# Reading an Arginine-Rich Helical Surface: An Antibody Fv Against a CopG Family Regulator

A protein surface crowded with arginines sets a binder a delicate problem. Positive charge invites acidic partners, yet a charged group must give up water to be buried, and the return does not always cover the cost. Here the arginines share their surface with two aspartates and a scattering of hydrophobic side chains, so charge, polarity and packing all have a claim on the design.

The target is a CopG family transcriptional regulator from Pseudomonadota, perhaps only one domain of it. Proteins of this family typically bind DNA through a ribbon-helix-helix fold. The binder is an antibody Fv, with its heavy chain marked H: and its light chain L:. Numbering runs sequentially along each chain. All structures and binding outcomes here are computed, not measured.

Target sequence: MAQTTAQRQAAWRARRATAGKDGNGERRLDMWVSTEADLALARLARRSAVTKRLILEQLIARADGAIVRRLDPDSEQWDLYFKAPR

Starting binder: VH: EVQLVESGGGVVQPGGSLRLSCAASGFTFSKYAMSWIRQAPGKGLEWVSGISHNGWDSYYRDSVKGRFTISRDNSRKTLYLQMNSLRAEDTAVYYCARLFTGPKLKPDSNYWGQGTTVTVSS VL: DIVMTQTPLSLPVTPGEPASISCRSNQDLRDSQGINWLEWYLQKPGQSPRLLIYKATNRLSGVPDRFSGSGAGTDFTLRISRVEAEDVGVYYCMQDLNEPYTFGQGTKVDIK

Folding the sequences together gives this model.
Amino acid sequence: MAQTTAQRQAAWRARRATAGKDGNGERRLDMWVSTEADLALARLARRSAVTKRLILEQLIARADGAIVRRLDPDSEQWDLYFKAPR
Amino acid sequence: EVQLVESGGGVVQPGGSLRLSCAASGFTFSKYAMSWIRQAPGKGLEWVSGISHNGWDSYYRDSVKGRFTISRDNSRKTLYLQMNSLRAEDTAVYYCARLFTGPKLKPDSNYWGQGTTVTVSS
Amino acid sequence: DIVMTQTPLSLPVTPGEPASISCRSNQDLRDSQGINWLEWYLQKPGQSPRLLIYKATNRLSGVPDRFSGSGAGTDFTLRISRVEAEDVGVYYCMQDLNEPYTFGQGTKVDIK
Repeated sequence: MAQTTAQRQAAWRARRATAGKDGNGERRLDMWVSTEADLALARLARRSAVTKRLILEQLIARADGAIVRRLDPDSEQWDLYFKAPR
Repeated sequence: EVQLVESGGGVVQPGGSLRLSCAASGFTFSKYAMSWIRQAPGKGLEWVSGISHNGWDSYYRDSVKGRFTISRDNSRKTLYLQMNSLRAEDTAVYYCARLFTGPKLKPDSNYWGQGTTVTVSS
Repeated sequence: DIVMTQTPLSLPVTPGEPASISCRSNQDLRDSQGINWLEWYLQKPGQSPRLLIYKATNRLSGVPDRFSGSGAGTDFTLRISRVEAEDVGVYYCMQDLNEPYTFGQGTKVDIK
């Protein structure tokens, strides 16, 4: 039983999941948070039966979406929001 | 000119499934949140679901959560509503809408399609 | 969910006379900057809804100046200063402060 071309390509893509920005890869978030925040994140993940990562990404998506849906894409506020790195 | 054209409506038995599509043109689709709104025969307007500009976040009215899934394909400029476990009370005209309200709006900045009809009956 | 209550639900009118429609919410519709997230729509017979007034008081370009919106917080009013035959249809208020967005029940304006 030989490994298929699709199986070989899937294995290669898995090894490169964090490669480059053009593939919409992942970025490492490395920081200390309060004990209260860490424990709350664990409780949320357990209640919803999902990973801490998924909970965190969902919270960020809700907050970002709430702002963006009210920004006019042709406005200065849009440009400021999408250009506000720290 | 903005256009929103819904399709995929039809007649289906209770418990069935339908997938609605909305083809968008005349604006930068990928920059706007989108919504589905429905109107049962002889009844008022009811917001059903919304999705952020990049599809990262979605919202539902309680009565459709777990049964309906909103999605979008920005490369095809298309909004979708997957409707599963359909019930008689889901019978309505379904509108695709861009509900944006900004500081100063053009007449077509807030825009609704013509709707597609979903009938759930035995 | 934010509940929107319109009164009256039916409003027979004589052309040339004023009309008012009330919309009340069970929650304050102002955001932290004081903006009222309340819209008024008109659905003419056989048509899709169209926006008339946004953020409680702003008339959309192309909407006749006989339409005006007022109010803040939880109480809002749409006024038509001189009703015309073309104004027939169902008027809805809608809040878009928080999902799920919610509509009032509608006010059917018709010629008596």

The site is mostly helical. Target residues Ile60, Ala61, Arg62, Asp64, Val68, Arg69 and Arg70 line one stretch, Trp78 and Phe82 another, and the loop of Leu71, Asp72 and Pro73 lies between them. The starting design is the first running best.

## CDR-H1 and CDR-H2 near Pro73 and Arg62

The first variant carries H:Tyr32 to Trp, in CDR-H1. Its affinity for the target is estimated to be close to that of the running best, which is kept. H:Tyr32 packs against target Pro73, and Trp does the same. One large aromatic probably replaces another here with little net change.

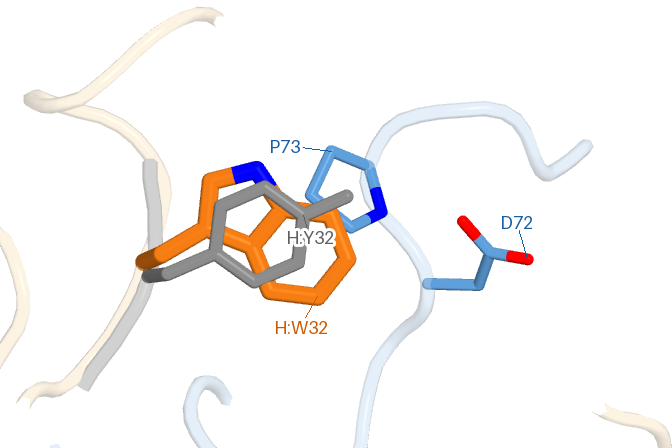
H:Tyr32 to Trp, with the old side chain in gray, the new one in orange, and target residues Asp72 and Pro73 in blue. Throughout, dashed lines are the polar contacts of just the one model drawn; the description keeps to bonds found in a majority of the models.

Next comes H:Lys31 to Ser, one position earlier in the loop. Applied to the running best, this substitution is predicted to disfavor binding, and it is set aside. The lysine lies against target Pro73 and Trp78, whereas the model cannot place the serine with confidence. Serine is probably too small to replace the lysine's long chain.

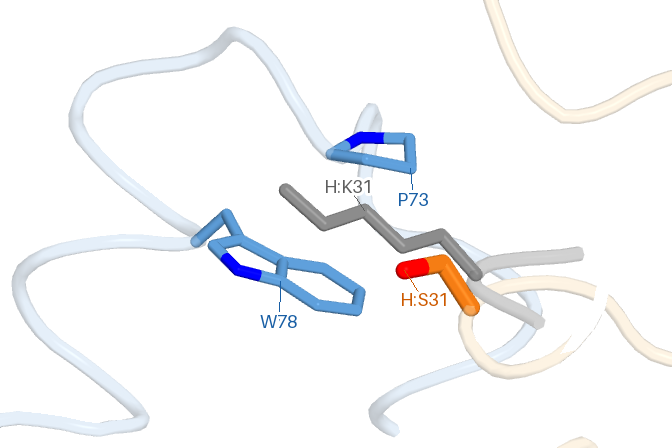
H:Lys31 to Ser, with target residues Pro73 and Trp78.

In CDR-H2, the substitution is H:Asp57 to Ala. With alanine present, the binder's hold on the target is predicted to tighten, and this variant becomes the running best. H:Asp57 touches target Ala61 and Arg62 and forms a salt bridge with the arginine. Alanine keeps both packing contacts but gives up the salt bridge, while L:Tyr101 gains packing on Arg69. One inference is that the salt bridge did not repay the cost of burying a charge.

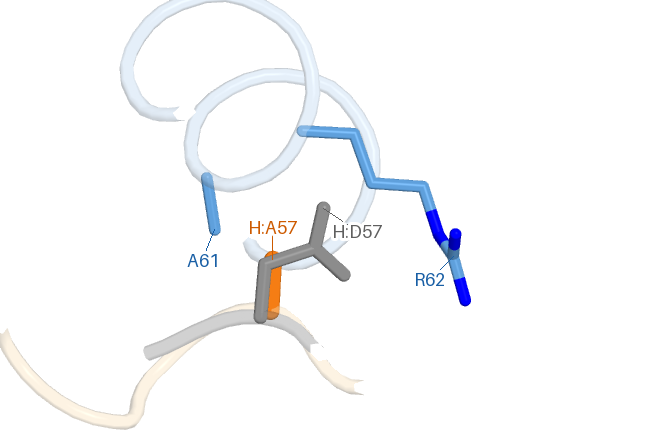
H:Asp57 to Ala, with target residues Ala61 and Arg62.

## CDR-H1 between Pro73 and Arg69

H:Tyr32 to Arg is now made beside the new H:Ala57. The predicted call is no real change in binding, so the running best stands. The arginine still packs on target Pro73, and its side chain adds hydrogen bonds to the backbone of Arg69 and Leu71. H:Phe100 also comes to pack on Arg69 and Arg70. These gains may be offset by placing another positive charge near the target's own arginines.

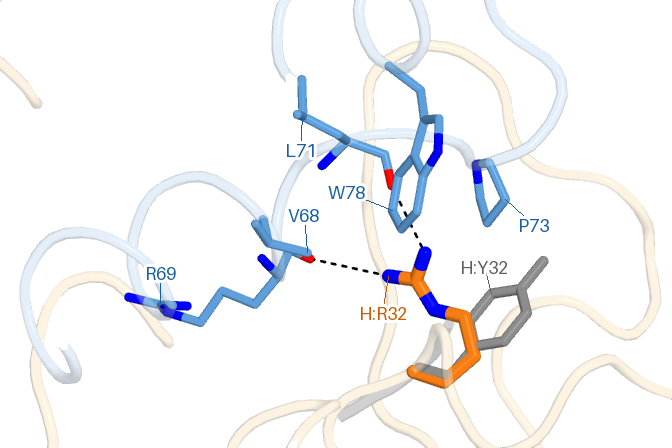
H:Tyr32 to Arg, with target residues including Arg69, Leu71 and Pro73.

The next variant has H:Ala33 to Ser. Its affinity is estimated to be close to that of the running best, and the alanine stays. Both side chains make only marginal contact with target Arg69, so a small added hydroxyl probably has little to act on.

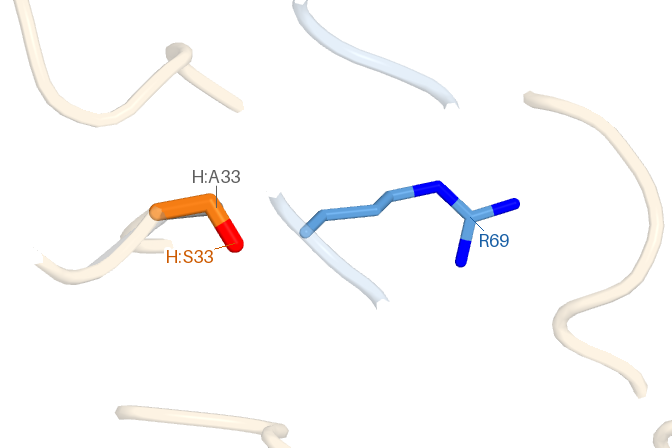
H:Ala33 to Ser, with target residue Arg69.

At the neighboring position, H:Tyr32 to Met is expected to be binding-neutral when applied to the running best, and it is not carried forward. Methionine keeps the packing on target Pro73, and H:Phe100 again gains contacts with Arg69 and Arg70. Contact with the proline seems not to require an aromatic ring.

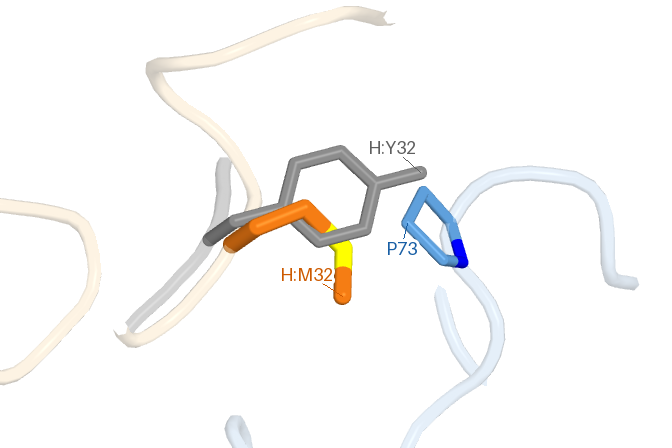
H:Tyr32 to Met, with target residue Pro73.

## CDR-H3 and CDR-L3 beside Arg69

In CDR-H3, the substitution is H:Phe100 to Met. With methionine present, the binder's hold on the target is predicted to stay as it was, and phenylalanine is retained. In the running best H:Phe100 only grazes target Arg69, and methionine does likewise. A side chain so lightly engaged probably has little influence on binding.

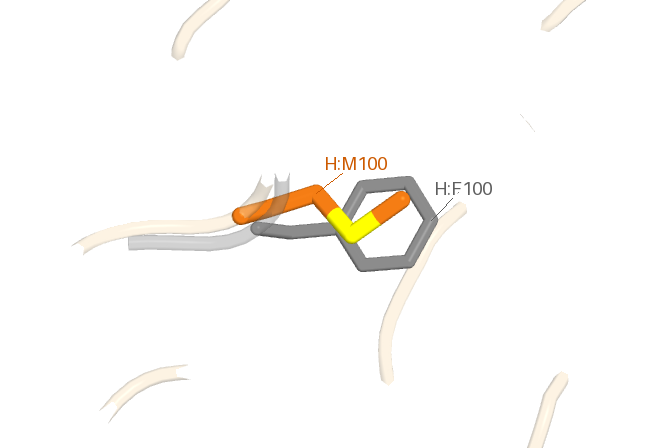
H:Phe100 to Met, with no target residue close enough to be drawn.

Across the interface, in CDR-L3, L:Asn98 is changed to Asp. The predicted call is again no real difference, and the asparagine stays. Both residues sit at the margin of target Arg69. The new negative charge might be expected to attract the arginine, but the model shows no firmer contact.

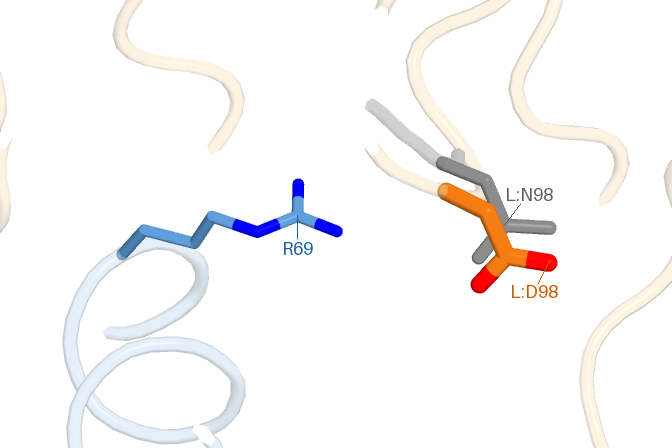
L:Asn98 to Asp, with target residue Arg69.

## CDR-H1 at the Trp78 edge

H:Lys31 to Tyr revisits the position where serine was tried. The variant's affinity is estimated to be close to that of the running best, which keeps its lysine. Tyrosine packs on target Pro73 and Trp78, just as lysine does. The positive charge is therefore probably not essential here, provided the side chain is large enough to cover these residues.

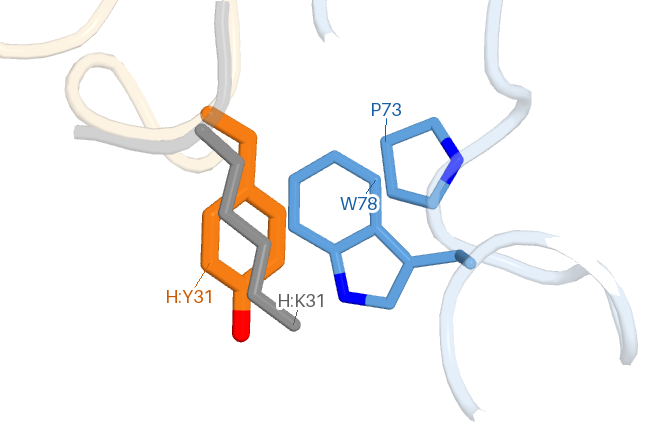
H:Lys31 to Tyr, with target residues Pro73 and Trp78.

One residue earlier, H:Ser30 to Ala is predicted to be binding-neutral when applied to the running best, and it goes no further. Neither side chain holds a steady contact with the target, which fits the absence of any effect.

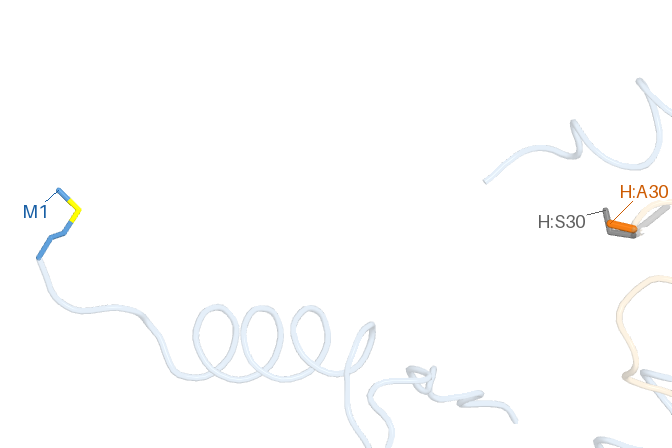
H:Ser30 to Ala, with target residue Met1.

## CDR-L3 and CDR-H2 over the arginines

L:Asp96 to Tyr exchanges an acid for a large aromatic in CDR-L3. With tyrosine present, the binder's hold is predicted to be unchanged, and L:Asp96 remains. The aspartate meets the target through its backbone, which hydrogen-bonds to Arg69. In the tyrosine variant, the backbone bond goes to Arg70 instead. Because the contact belongs to the backbone, the side chain's identity may matter less.

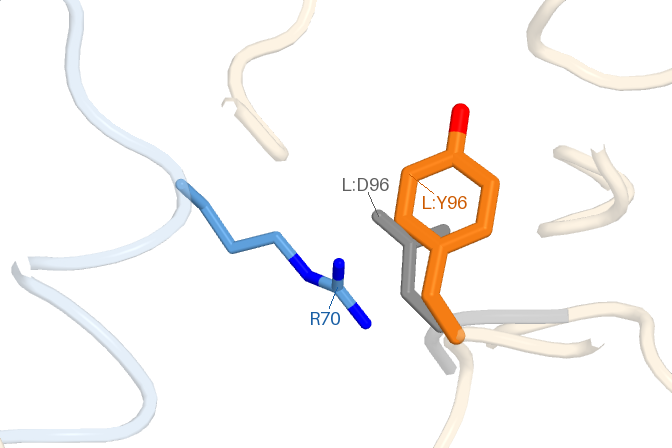
L:Asp96 to Tyr, with target residue Arg70.

At the CDR-H2 position already changed to alanine, H:Ala57 to Glu restores an acid, one carbon longer than the original aspartate. The predicted call is a large loss of binding, and the running best keeps its alanine. H:Ala57 packs on target Ala61 and Arg62, while the glutamate has no reliably modelled position. Bulk and buried charge are both plausible causes, even with an arginine nearby.

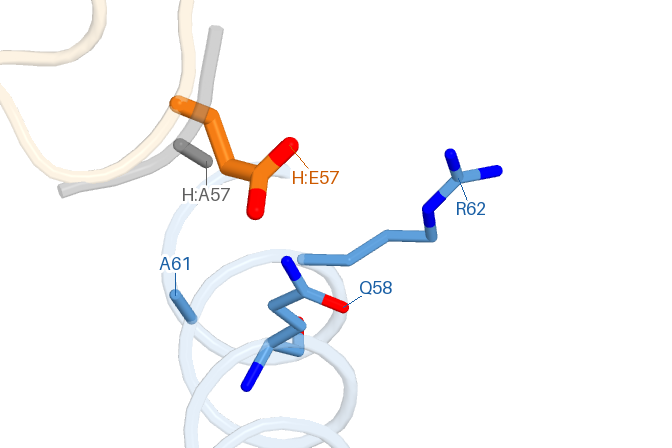
H:Ala57 to Glu, with target residues Gln58, Ala61 and Arg62.

## CDR-H3 and CDR-L3 together

Two substitutions now arrive at once: H:Phe100 to Tyr and L:Asp96 to Ser. The double variant's affinity is estimated to be higher than that of the running best, and it takes over that role. The contacts do not explain the gain. H:Tyr100 loses even the faint touch on target Arg69, L:Tyr101 no longer packs on that residue, and the backbone hydrogen bond of L:Ser96 goes to Arg70 rather than Arg69. Neither substitution was tested alone, so the credit cannot be divided.

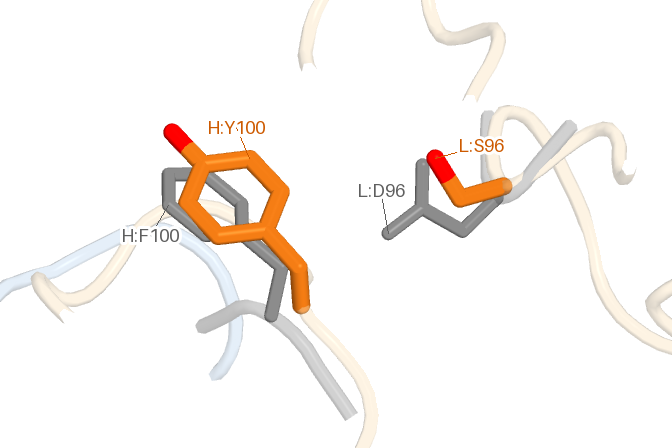
H:Phe100 to Tyr and L:Asp96 to Ser, with no target residue close enough to be drawn.

## CDR-H2 over Asp64, Val68 and Phe82

H:His53 to Tyr is predicted to favor binding when applied to the running best, and it is carried forward. The histidine packs only on target Val68. Tyrosine keeps that contact, extends the packing to Asp64 and Phe82, and adds a hydrogen bond to Asp64. A larger aromatic with a polar hydroxyl probably suits this mixture of acid and hydrophobic surface.

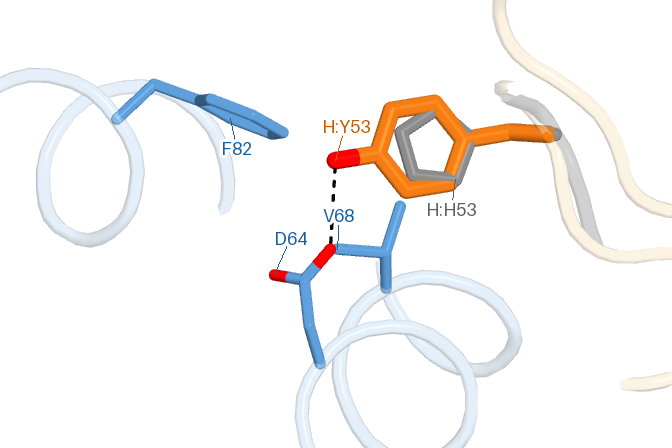
H:His53 to Tyr, with target residues Asp64, Val68 and Phe82.

Another pair follows: H:Lys31 to Thr and H:Tyr53 to Ile. With both present, the binder's hold is predicted to loosen greatly, and the pair is dropped. H:Thr31 still packs on target Pro73 and Trp78. H:Ile53 touches Val68 and Trp78 but loses Asp64, both as packing partner and hydrogen-bond partner, along with Phe82. The lost contacts point toward position 53, since isoleucine cannot hydrogen-bond through its side chain, but the pair does not isolate the cause.

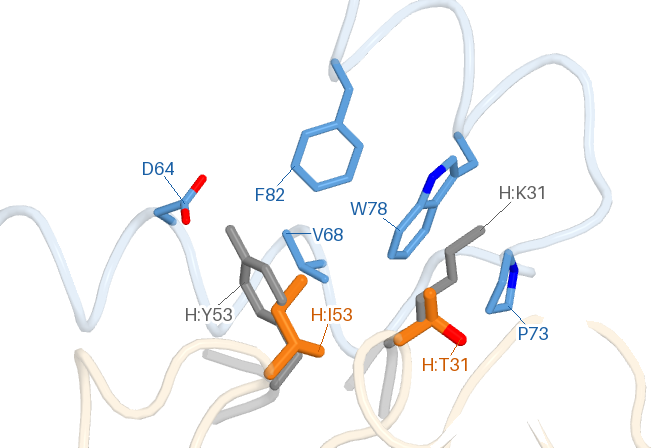
H:Lys31 to Thr and H:Tyr53 to Ile, with target residues including Asp64, Val68, Trp78 and Phe82.

## CDR-H1 and CDR-L3 across the loop

The next variant combines H:Tyr32 to Thr with L:Ser96 to Gly. The predicted call is weaker binding, and the running best is unchanged. H:Thr32 has no steady contact with the target, whereas H:Tyr32 packs on Pro73. L:Gly96 keeps the backbone hydrogen bond to Arg70. In CDR-H3, H:Pro103 loses its packing on Pro73, and H:Lys104 loses a backbone hydrogen bond to Asp72. The small threonine may leave the proline uncovered, though the two substitutions were not separated.

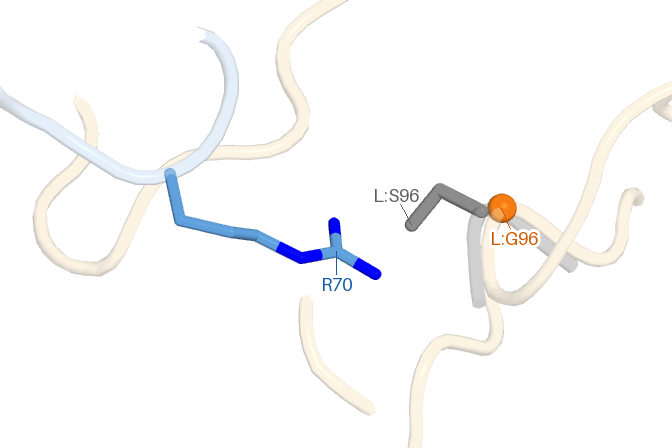
L:Ser96 to Gly, with target residue Arg70.

## The assembled interface

The overall best is the variant that introduced H:Tyr53. It also carries H:Ala57, H:Tyr100 and L:Ser96, and it is predicted to bind far better than the starting design. Its modelled interface earns only moderate confidence.

Final binder: VH: EVQLVESGGGVVQPGGSLRLSCAASGFTFSKYAMSWIRQAPGKGLEWVSGISYNGWASYYRDSVKGRFTISRDNSRKTLYLQMNSLRAEDTAVYYCARLYTGPKLKPDSNYWGQGTTVTVSS VL: DIVMTQTPLSLPVTPGEPASISCRSNQDLRDSQGINWLEWYLQKPGQSPRLLIYKATNRLSGVPDRFSGSGAGTDFTLRISRVEAEDVGVYYCMQSLNEPYTFGQGTKVDIK

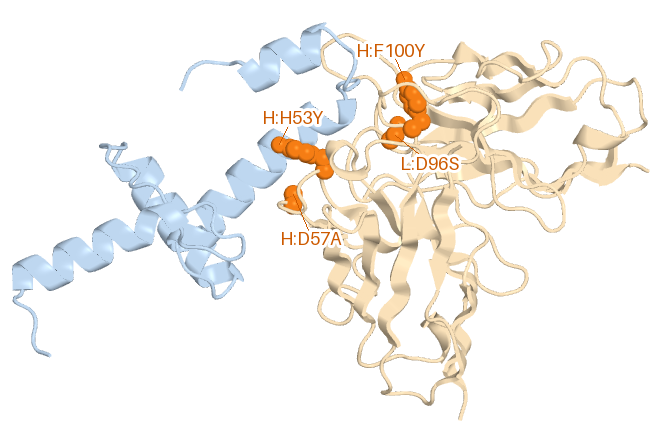
The whole final complex, with the target in pale blue, the binder in pale orange, and the side chains that differ from the start as orange spheres.

## What this target wants from a binder

The predictions favor a small, uncharged residue at H:57, against target Ala61 and Arg62. Alanine is preferred to aspartate there, and glutamate is strongly disfavored, so a nearby arginine is not reason enough to add an acid. At H:53 they favor tyrosine, which reaches Asp64, Val68 and Phe82. Histidine reaches less, and isoleucine appears only in a poor pair.

H:31 needs enough side chain to cover Pro73 and Trp78. Lysine and tyrosine serve equally, serine falls short, and threonine remains unresolved. H:32 accepts tyrosine, tryptophan, arginine or methionine, all of which pack on Pro73; threonine loses that contact, but was tried only alongside another change.

Around Arg69 and Arg70, L:96 contributes through its backbone and tolerates aspartate or tyrosine. Serine there improves the prediction only together with tyrosine at H:100, so the two are best kept as a pair. The modelled salt bridge from L:Glu99 to Arg69 runs through the final design, but no variant tests it. The main things to avoid are an acid at H:57 and a side chain too small to cover Pro73 and Trp78.